# Redesigning a minibinder against DUF3168

An acidic surface with oily patches poses two problems for a binder: covering the nonpolar side chains, and compensating the carboxylates that lose water in the process. The site on this DUF3168 protein from Gemmataceae was such a surface, a set of strands and adjoining loops where aspartates and glutamates lay among aromatic and aliphatic residues.

Target sequence: MASIQEELRAALGADPALTTLVGDRIYPGEIPDDEDPTPWLYYAVPESVPFEALDSPTDVRSEVEFHSLADTYATAKAVIDAVLRVVEGYRGDVLRSAFWDGTSEETTEDGYHHVVRMTVWWVKS

Starting binder, 79 residues: MTKKEVEEKFFKYLNEALRLLNAKDIDFKRIEEVIERIKELLEKIKDDKKFRRQYLVQRHMFENFLSKFKAKKEAYAAQ

Folding the sequences together gives this model.
């Protein structure tokens, strides 16, 4: 069975608009090195918190940040918009649902850093 | 420290902080202790060229946690 990170990677990598922007530079769990090209996409799923209800044994709620870094505002925003579109509508064996919590935008010396935050409900094996 | 060691420590602390914040009885003092560990870790890598992108990402994750922690403390104090 695929992990939540593997299922997300597969869904994101299947989107033509996103892959046109970032190619295969979608990094689950490991932040790209400084020499790696931009634009890129990074995310990690924090280790699951204890179940919110004692009688909900299989579902896990996680707050996931998807981070984009790009040389232009338009590219950074396009990456995050594509992530939101792909993930919000996705339903699979592991990822059950995802809800948009908000977006943050930051201009840094390293480029345009955009983050979309999502609450995801998924099945922990 | 290697990049992997920093990532492992960061998520160890962040996950513990999240677990504590989502507990039925929130131990705010314990969360403050974990926050200090994260601050110390981030300070070590803040100005190190080796960790520039790591700091960019992990600092943002930490700031997002701090915002949630502050909101939770304020809600508790208002009861």

All structures were computer models, and every effect on binding was predicted from them rather than measured.

The binder met the target with its first and third helices. Helix 3 lay across the strands, while helix 1 reached the target's Asp33 and Glu47. Each trial altered the best design so far, called the parent, and was compared with it.

## Trial 1: arginine 53 to tyrosine

With binder arginine 53 changed to tyrosine, predicted affinity for the target increased. Arg53, in helix 3, had formed a salt bridge with the target's Asp34 and several hydrogen bonds to the surrounding loop backbone. Tyr53 kept the bond to the Asp36 backbone and the packing against Asp33, Asp34 and Trp40, and it also reached Pro32 and Leu69. Covering these nonpolar groups with a ring apparently outweighed the lost charge pair. This variant became the parent.

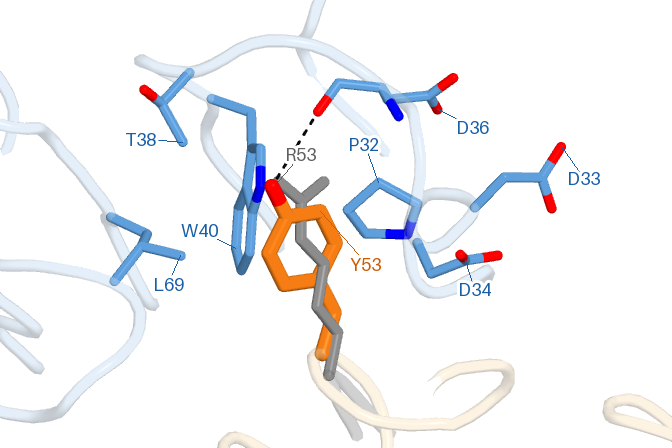
Arginine 53 to tyrosine near target Pro32, Asp34, Trp40 and Leu69, with the old side chain gray, the new one orange and target residues blue. Throughout, dashed lines are the polar contacts of just the one model drawn; the discussion ignores those that don't recur across predictions.

## Trial 2: lysine 9 to arginine

After lysine 9 was changed to arginine, predicted affinity stood level with the parent's. Neither side chain at this helix 1 position made steady contact with the target, and the charge was conserved. The parent was retained.

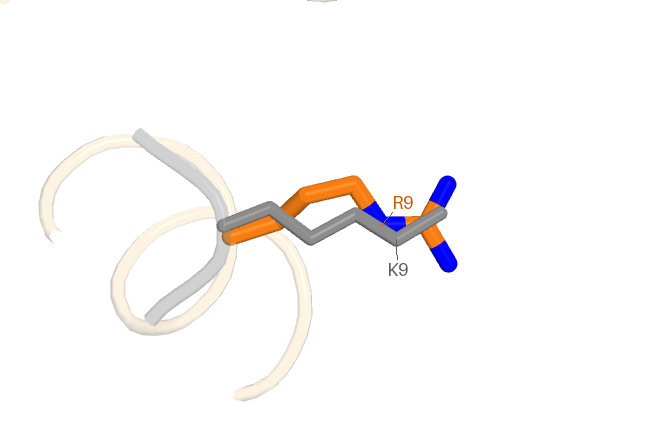
Lysine 9 to arginine, with no target residue near enough to draw.

## Trial 3: lysine 3 to asparagine, asparagine 22 to tyrosine

Changing lysine 3 to asparagine and asparagine 22 to tyrosine, both in helix 1, was predicted to be strongly affinity-reducing. Lys3 had paired with the target's Asp33 and hydrogen-bonded to the backbone of Ile31 and Pro32; the shorter, neutral Asn3 made no lasting contact. Tyr22 preserved a hydrogen bond to target Glu47 and added packing there. The lysine's loss seemed the likelier cause, although the changes were not separated. Both were discarded.

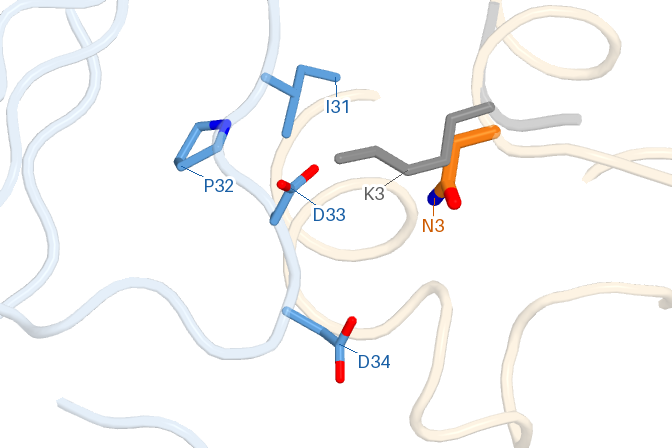
Lysine 3 to asparagine beside target Ile31, Pro32, Asp33 and Asp34.

## Trial 4: glutamate 7 to histidine

When glutamate 7 was changed to histidine, computed affinity was maintained. Glu7, in helix 1, had only grazed the target's Gly29, Glu30, Ile31 and Tyr42, and His7 grazed Gly29 alone. There was evidently little to lose in this exchange, and the parent stayed.

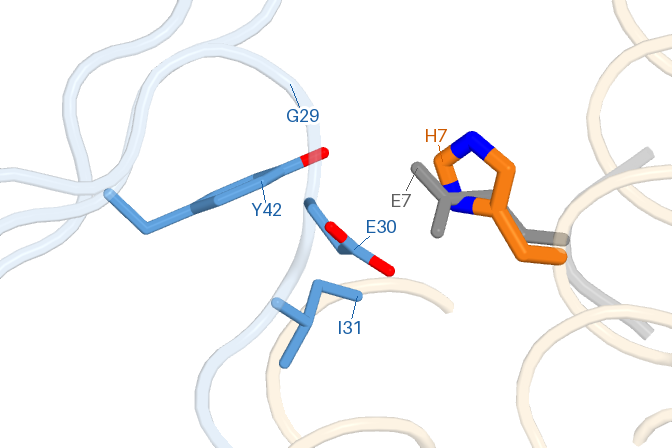
Glutamate 7 to histidine near target Gly29, Glu30, Ile31 and Tyr42.

## Trial 5: lysine 3 to isoleucine, leucine 56 to glutamine

With lysine 3 changed to isoleucine and leucine 56 to glutamine, predicted affinity stood far below the parent's. Ile3 rested against target Asp33 but could supply neither the salt bridge nor the backbone hydrogen bonds. In helix 3, Leu56 had covered the target's Leu69, Thr108 and His113; Gln56 gained a hydrogen bond to Thr108 but left the other two. Either loss could have been responsible, and neither change was kept.

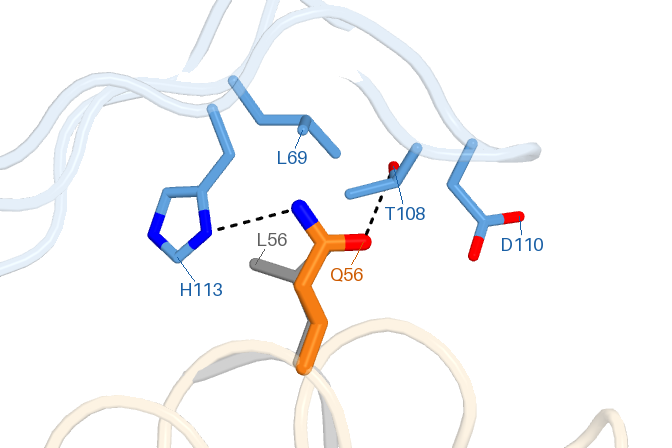
Leucine 56 to glutamine among target Leu69, Thr108, Asp110 and His113.

## Trial 6: leucine 56 to glutamine, arginine 59 to histidine

Combining leucine 56 to glutamine with arginine 59 to histidine gave a mutant predicted to bind much more weakly. Gln56 again bonded to target Thr108 and this time touched His113, but still missed Leu69. One helical turn away, His59 lost the salt bridge that Arg59 had made with target Glu106. The repeated result suggested that a polar amide suited position 56 poorly, though glutamine was never tested alone. The parent remained.

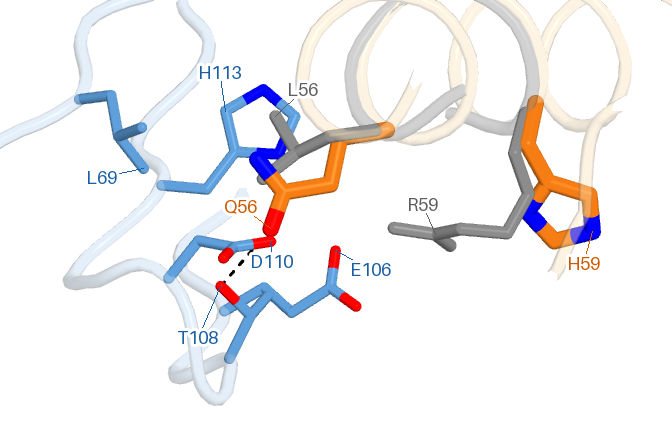
Leucine 56 to glutamine and arginine 59 to histidine, with target Leu69, Glu106, Thr108 and His113.

## Trial 7: glutamate 7 to tryptophan, lysine 50 to tyrosine

On changing glutamate 7 to tryptophan and lysine 50 to tyrosine, predicted affinity decreased sharply. Trp7 settled against the target's Gly29 and Ile31, while Tyr50, in the loop before helix 3, stayed as marginal to target Asp34 as the lysine had been. Elsewhere, binder Lys3 and Arg52 lost some contacts with that target loop, although Lys3 gained a salt bridge to Asp34. The bulky indole may have disturbed the fit, but the contacts did not account for so large a drop. The pair was rejected.

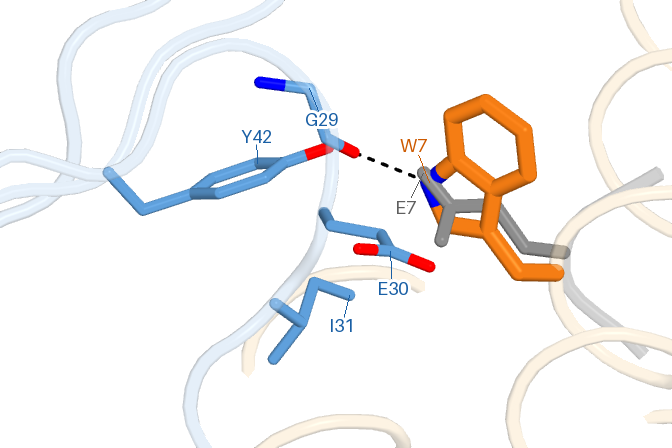
Glutamate 7 to tryptophan beside target Gly29, Glu30, Ile31 and Tyr42.

## Trial 8: valine 57 to serine, methionine 61 to lysine

After valine 57 was changed to serine and methionine 61 to lysine, predicted affinity fell well below the parent's, and the complex could not be modelled reliably. In the parent, these helix 3 residues lay over the strands, Val57 against the target's Ile31, Trp40, Tyr42 and His67, and Met61 against Pro46 and Glu65. Making both polar plausibly removed much of the interface's hydrophobic center. Neither change was kept.

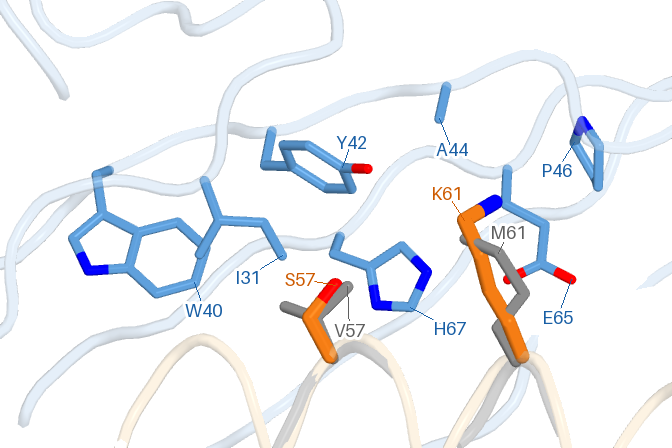
Valine 57 to serine and methionine 61 to lysine, overlaid on the parent's pose near target Ile31, Trp40, Tyr42, Pro46 and Glu65.

## Trial 9: asparagine 22 to serine

The asparagine 22 to serine mutant was affinity-neutral in the prediction. Ser22 scarcely reached target Glu47, so the asparagine's hydrogen bond disappeared, and binder Lys68 also lost its salt bridge to target Glu63. These peripheral bonds seemed to contribute little, perhaps because water could replace them. The parent was unchanged.

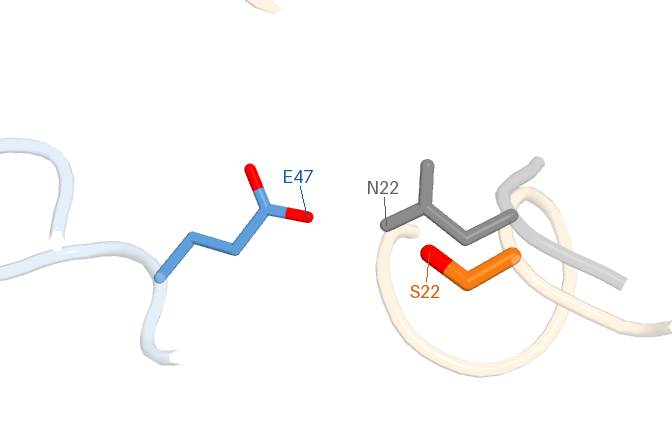
Asparagine 22 to serine beside target Glu47.

## Trial 10: leucine 56 to proline, valine 57 to glutamate

With leucine 56 changed to proline and valine 57 to glutamate, predicted affinity decreased greatly, and no dependable binding arrangement emerged. Proline lacks the backbone NH needed within a helix. Glutamate would have put negative charge where valine had met the target's Ile31 and aromatic rings, on an already acidic face. Either could have disrupted binding, and both were dropped.

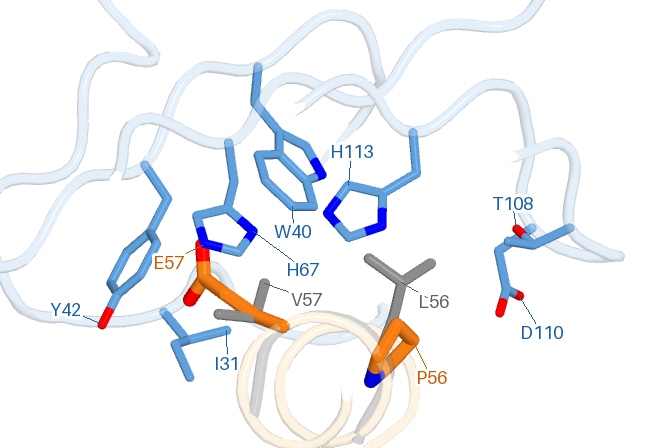
Leucine 56 to proline and valine 57 to glutamate, superimposed on the parent's pose with target Ile31, Trp40, Tyr42, Thr108 and His113.

## Trial 11: lysine 50 to glutamate, valine 57 to threonine

After lysine 50 was changed to glutamate and valine 57 to threonine, computed affinity stood far beneath the parent's. Threonine is shaped like valine, with a hydroxyl replacing one methyl, yet Thr57 held only the target's Tyr42 and His67, losing Ile31 and Trp40. Glu50 gained a hydrogen bond to target Asp34 through its backbone but brought another carboxylate near the acidic loop, and binder Tyr53 lost its bond to Asp36. Both changes were plausible liabilities, and neither was adopted.

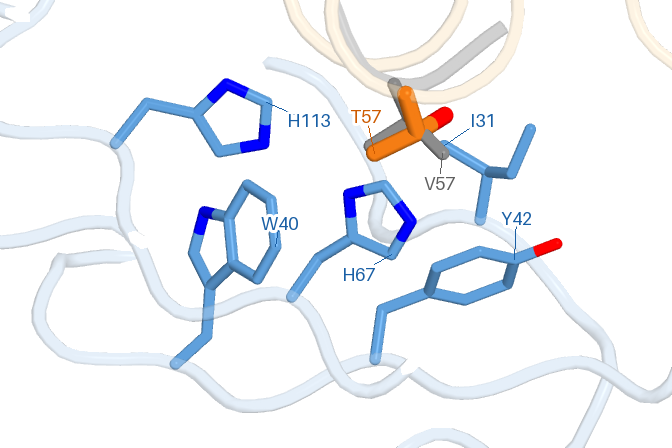
Valine 57 to threonine among target Ile31, Trp40, Tyr42 and His67.

## Trial 12: glutamate 7 to glutamine, leucine 56 to alanine

Changing glutamate 7 to glutamine and leucine 56 to alanine was predicted to be affinity-reducing. Gln7 gained a hydrogen bond to the target's Gly29 backbone and packed against Ile31. Ala56, however, left Leu69 and Thr108 and only brushed His113. A lone methyl probably covered too little of this patch, though helix 1 also lost contacts with target Pro46 and Glu47. The parent was kept.

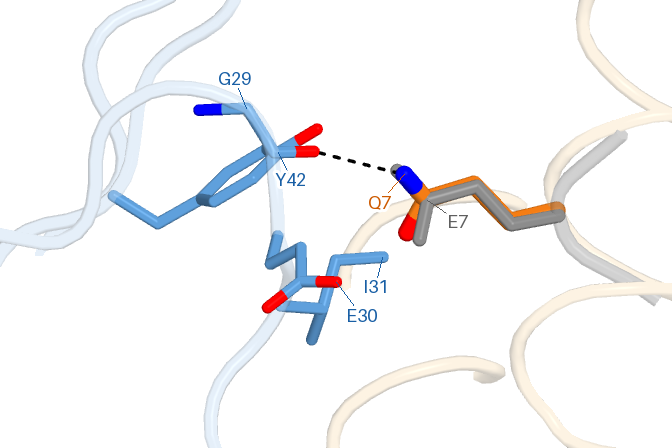
Glutamate 7 to glutamine near target Gly29, Glu30, Ile31 and Tyr42.

## Trial 13: leucine 56 to isoleucine, glutamine 58 to leucine

With leucine 56 changed to isoleucine and glutamine 58 to leucine, predicted affinity increased. Ile56 retained the target's Leu69, Thr108 and His113 and added Asp110. Leu58, also in helix 3, met target Ile31 as glutamine had, but with a wholly nonpolar side chain. Binder Glu7 and Gln54 gained hydrogen bonds to the backbone of Ile31 and Pro32, respectively, while Lys3 lost its bond to Pro32. Better hydrophobic matching was a reasonable explanation, although neither change could be credited alone. This variant, still carrying Tyr53, became the parent.

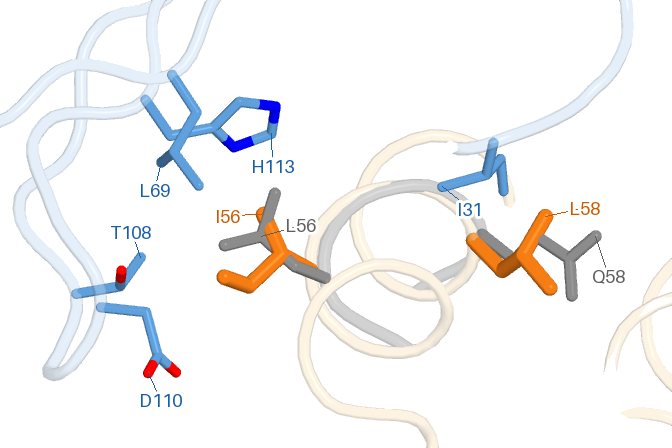
Leucine 56 to isoleucine and glutamine 58 to leucine, with target Ile31, Leu69, Thr108, Asp110 and His113.

## Trial 14: phenylalanine 11 to arginine, tyrosine 53 to serine

After phenylalanine 11 was changed to arginine and tyrosine 53 to serine, predicted affinity stood far below the parent's. Position 11, in helix 1, made only glancing target contacts with either residue. Ser53 hydrogen-bonded to target Asp34 but gave up all the ring's packing, including that against Pro32, Trp40 and Leu69. This loss fitted the lesson of trial 1, although removing Phe11 might also have unsettled the binder itself. Both changes were discarded.

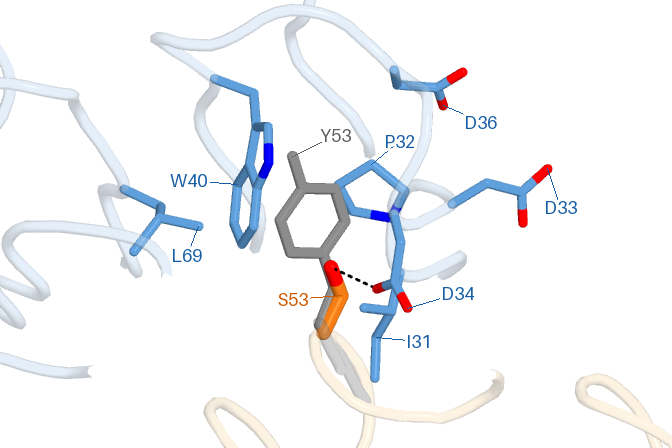
Tyrosine 53 to serine near target Pro32, Asp34, Trp40 and Leu69.

## Trial 15: histidine 60 to arginine

The histidine 60 to arginine change was predicted to be affinity-neutral. Both residues packed from helix 3 against the target's His67, His113 and Val115. Arginine formed no salt bridge despite the nearby Glu65 and Glu106, which may explain why its charge brought no benefit. His60 was retained.

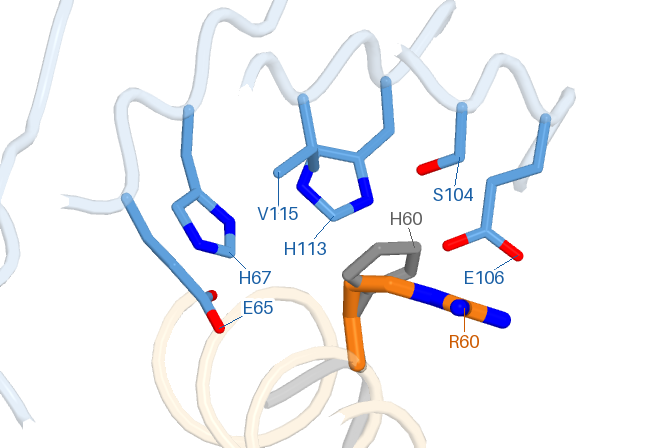
Histidine 60 to arginine with target Glu65, His67, Glu106, His113 and Val115.

## Trial 16: arginine 52 to tyrosine, glutamine 54 to isoleucine

With arginine 52 changed to tyrosine and glutamine 54 to isoleucine, early in helix 3, predicted affinity decreased steeply. Arg52 had spanned two target loops, bonding to the Asp34 backbone and pairing with Asp110. Tyr52 hydrogen-bonded to Thr108 and the Asp110 backbone but could not replace the salt bridge. Ile54 still touched target Ile31 but lost glutamine's bond to the Pro32 backbone. Unlike positions 53 and 58, at least one of these seemed to need its charged or polar group. The parent stayed.

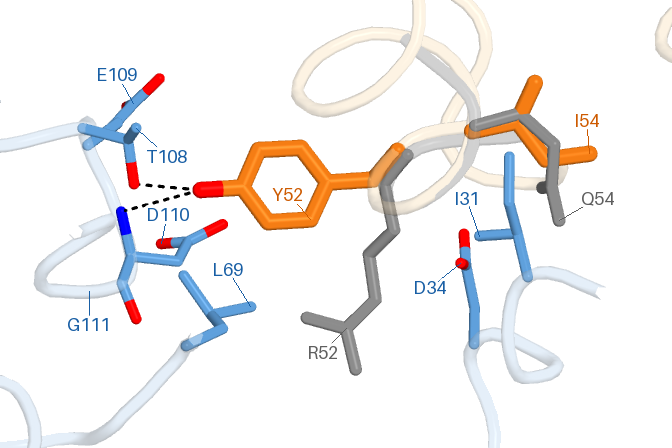
Arginine 52 to tyrosine and glutamine 54 to isoleucine, with target Ile31, Asp34, Thr108 and Asp110.

## Trial 17: lysine 50 to glutamine

After lysine 50 was changed to glutamine, computed affinity stood level with the parent's. Both side chains lay at the fringe of target Asp34. The positive charge thus appeared dispensable, so its removal alone was unlikely to explain trials 7 and 11. The change was not carried forward.

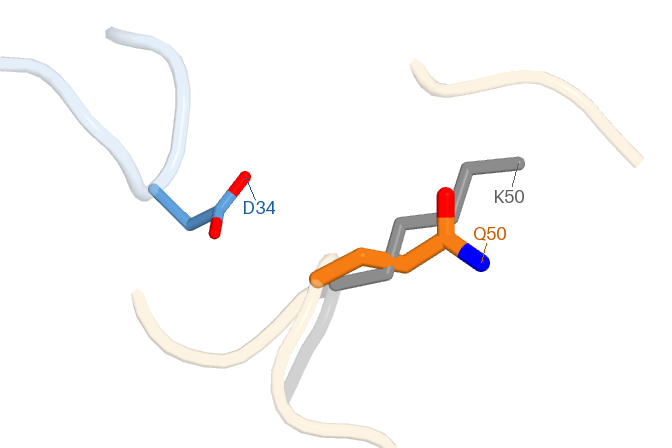
Lysine 50 to glutamine near target Asp34.

## The resulting design

The best design came from trial 13 and differed from the start by arginine 53 to tyrosine, leucine 56 to isoleucine and glutamine 58 to leucine. Its interface was modelled with confidence, and its predicted binding was far better than the starting design's.

Final sequence: MTKKEVEEKFFKYLNEALRLLNAKDIDFKRIEEVIERIKELLEKIKDDKKFRYQYIVLRHMFENFLSKFKAKKEAYAAQ

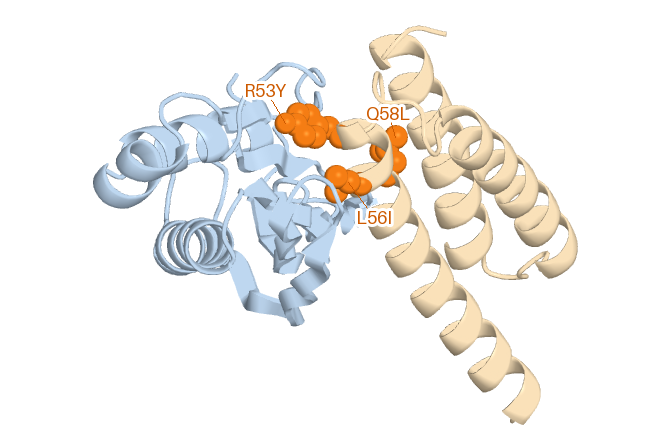
The final complex, with the target pale blue, the binder pale orange and the changed side chains as orange spheres.

## What the target wanted

The predictions favored a nonpolar center on binder helix 3: an aromatic ring at 53 against target Pro32, Trp40 and Leu69, a branched aliphatic residue at 56 over Leu69, Thr108 and His113, valine at 57 among Ile31, Trp40, Tyr42 and His67, and leucine at 58 beside Ile31. Position 60 accepted histidine or arginine.

Around this center, they favored keeping binder Lys3, Arg52 and Arg59 paired with target Asp33, Asp110 and Glu106, and Gln54 bonded to the loop backbone. That evidence came from paired changes and was less certain. Binder positions 7, 9, 22 and 50 each tolerated a single substitution without predicted gain.

The changes to avoid, on these predictions, were small or polar residues at 53, 56 and 57, proline within helix 3, and loss of the basic residues that met those three carboxylates. New hydrogen bonds did not rescue variants that had given up central packing.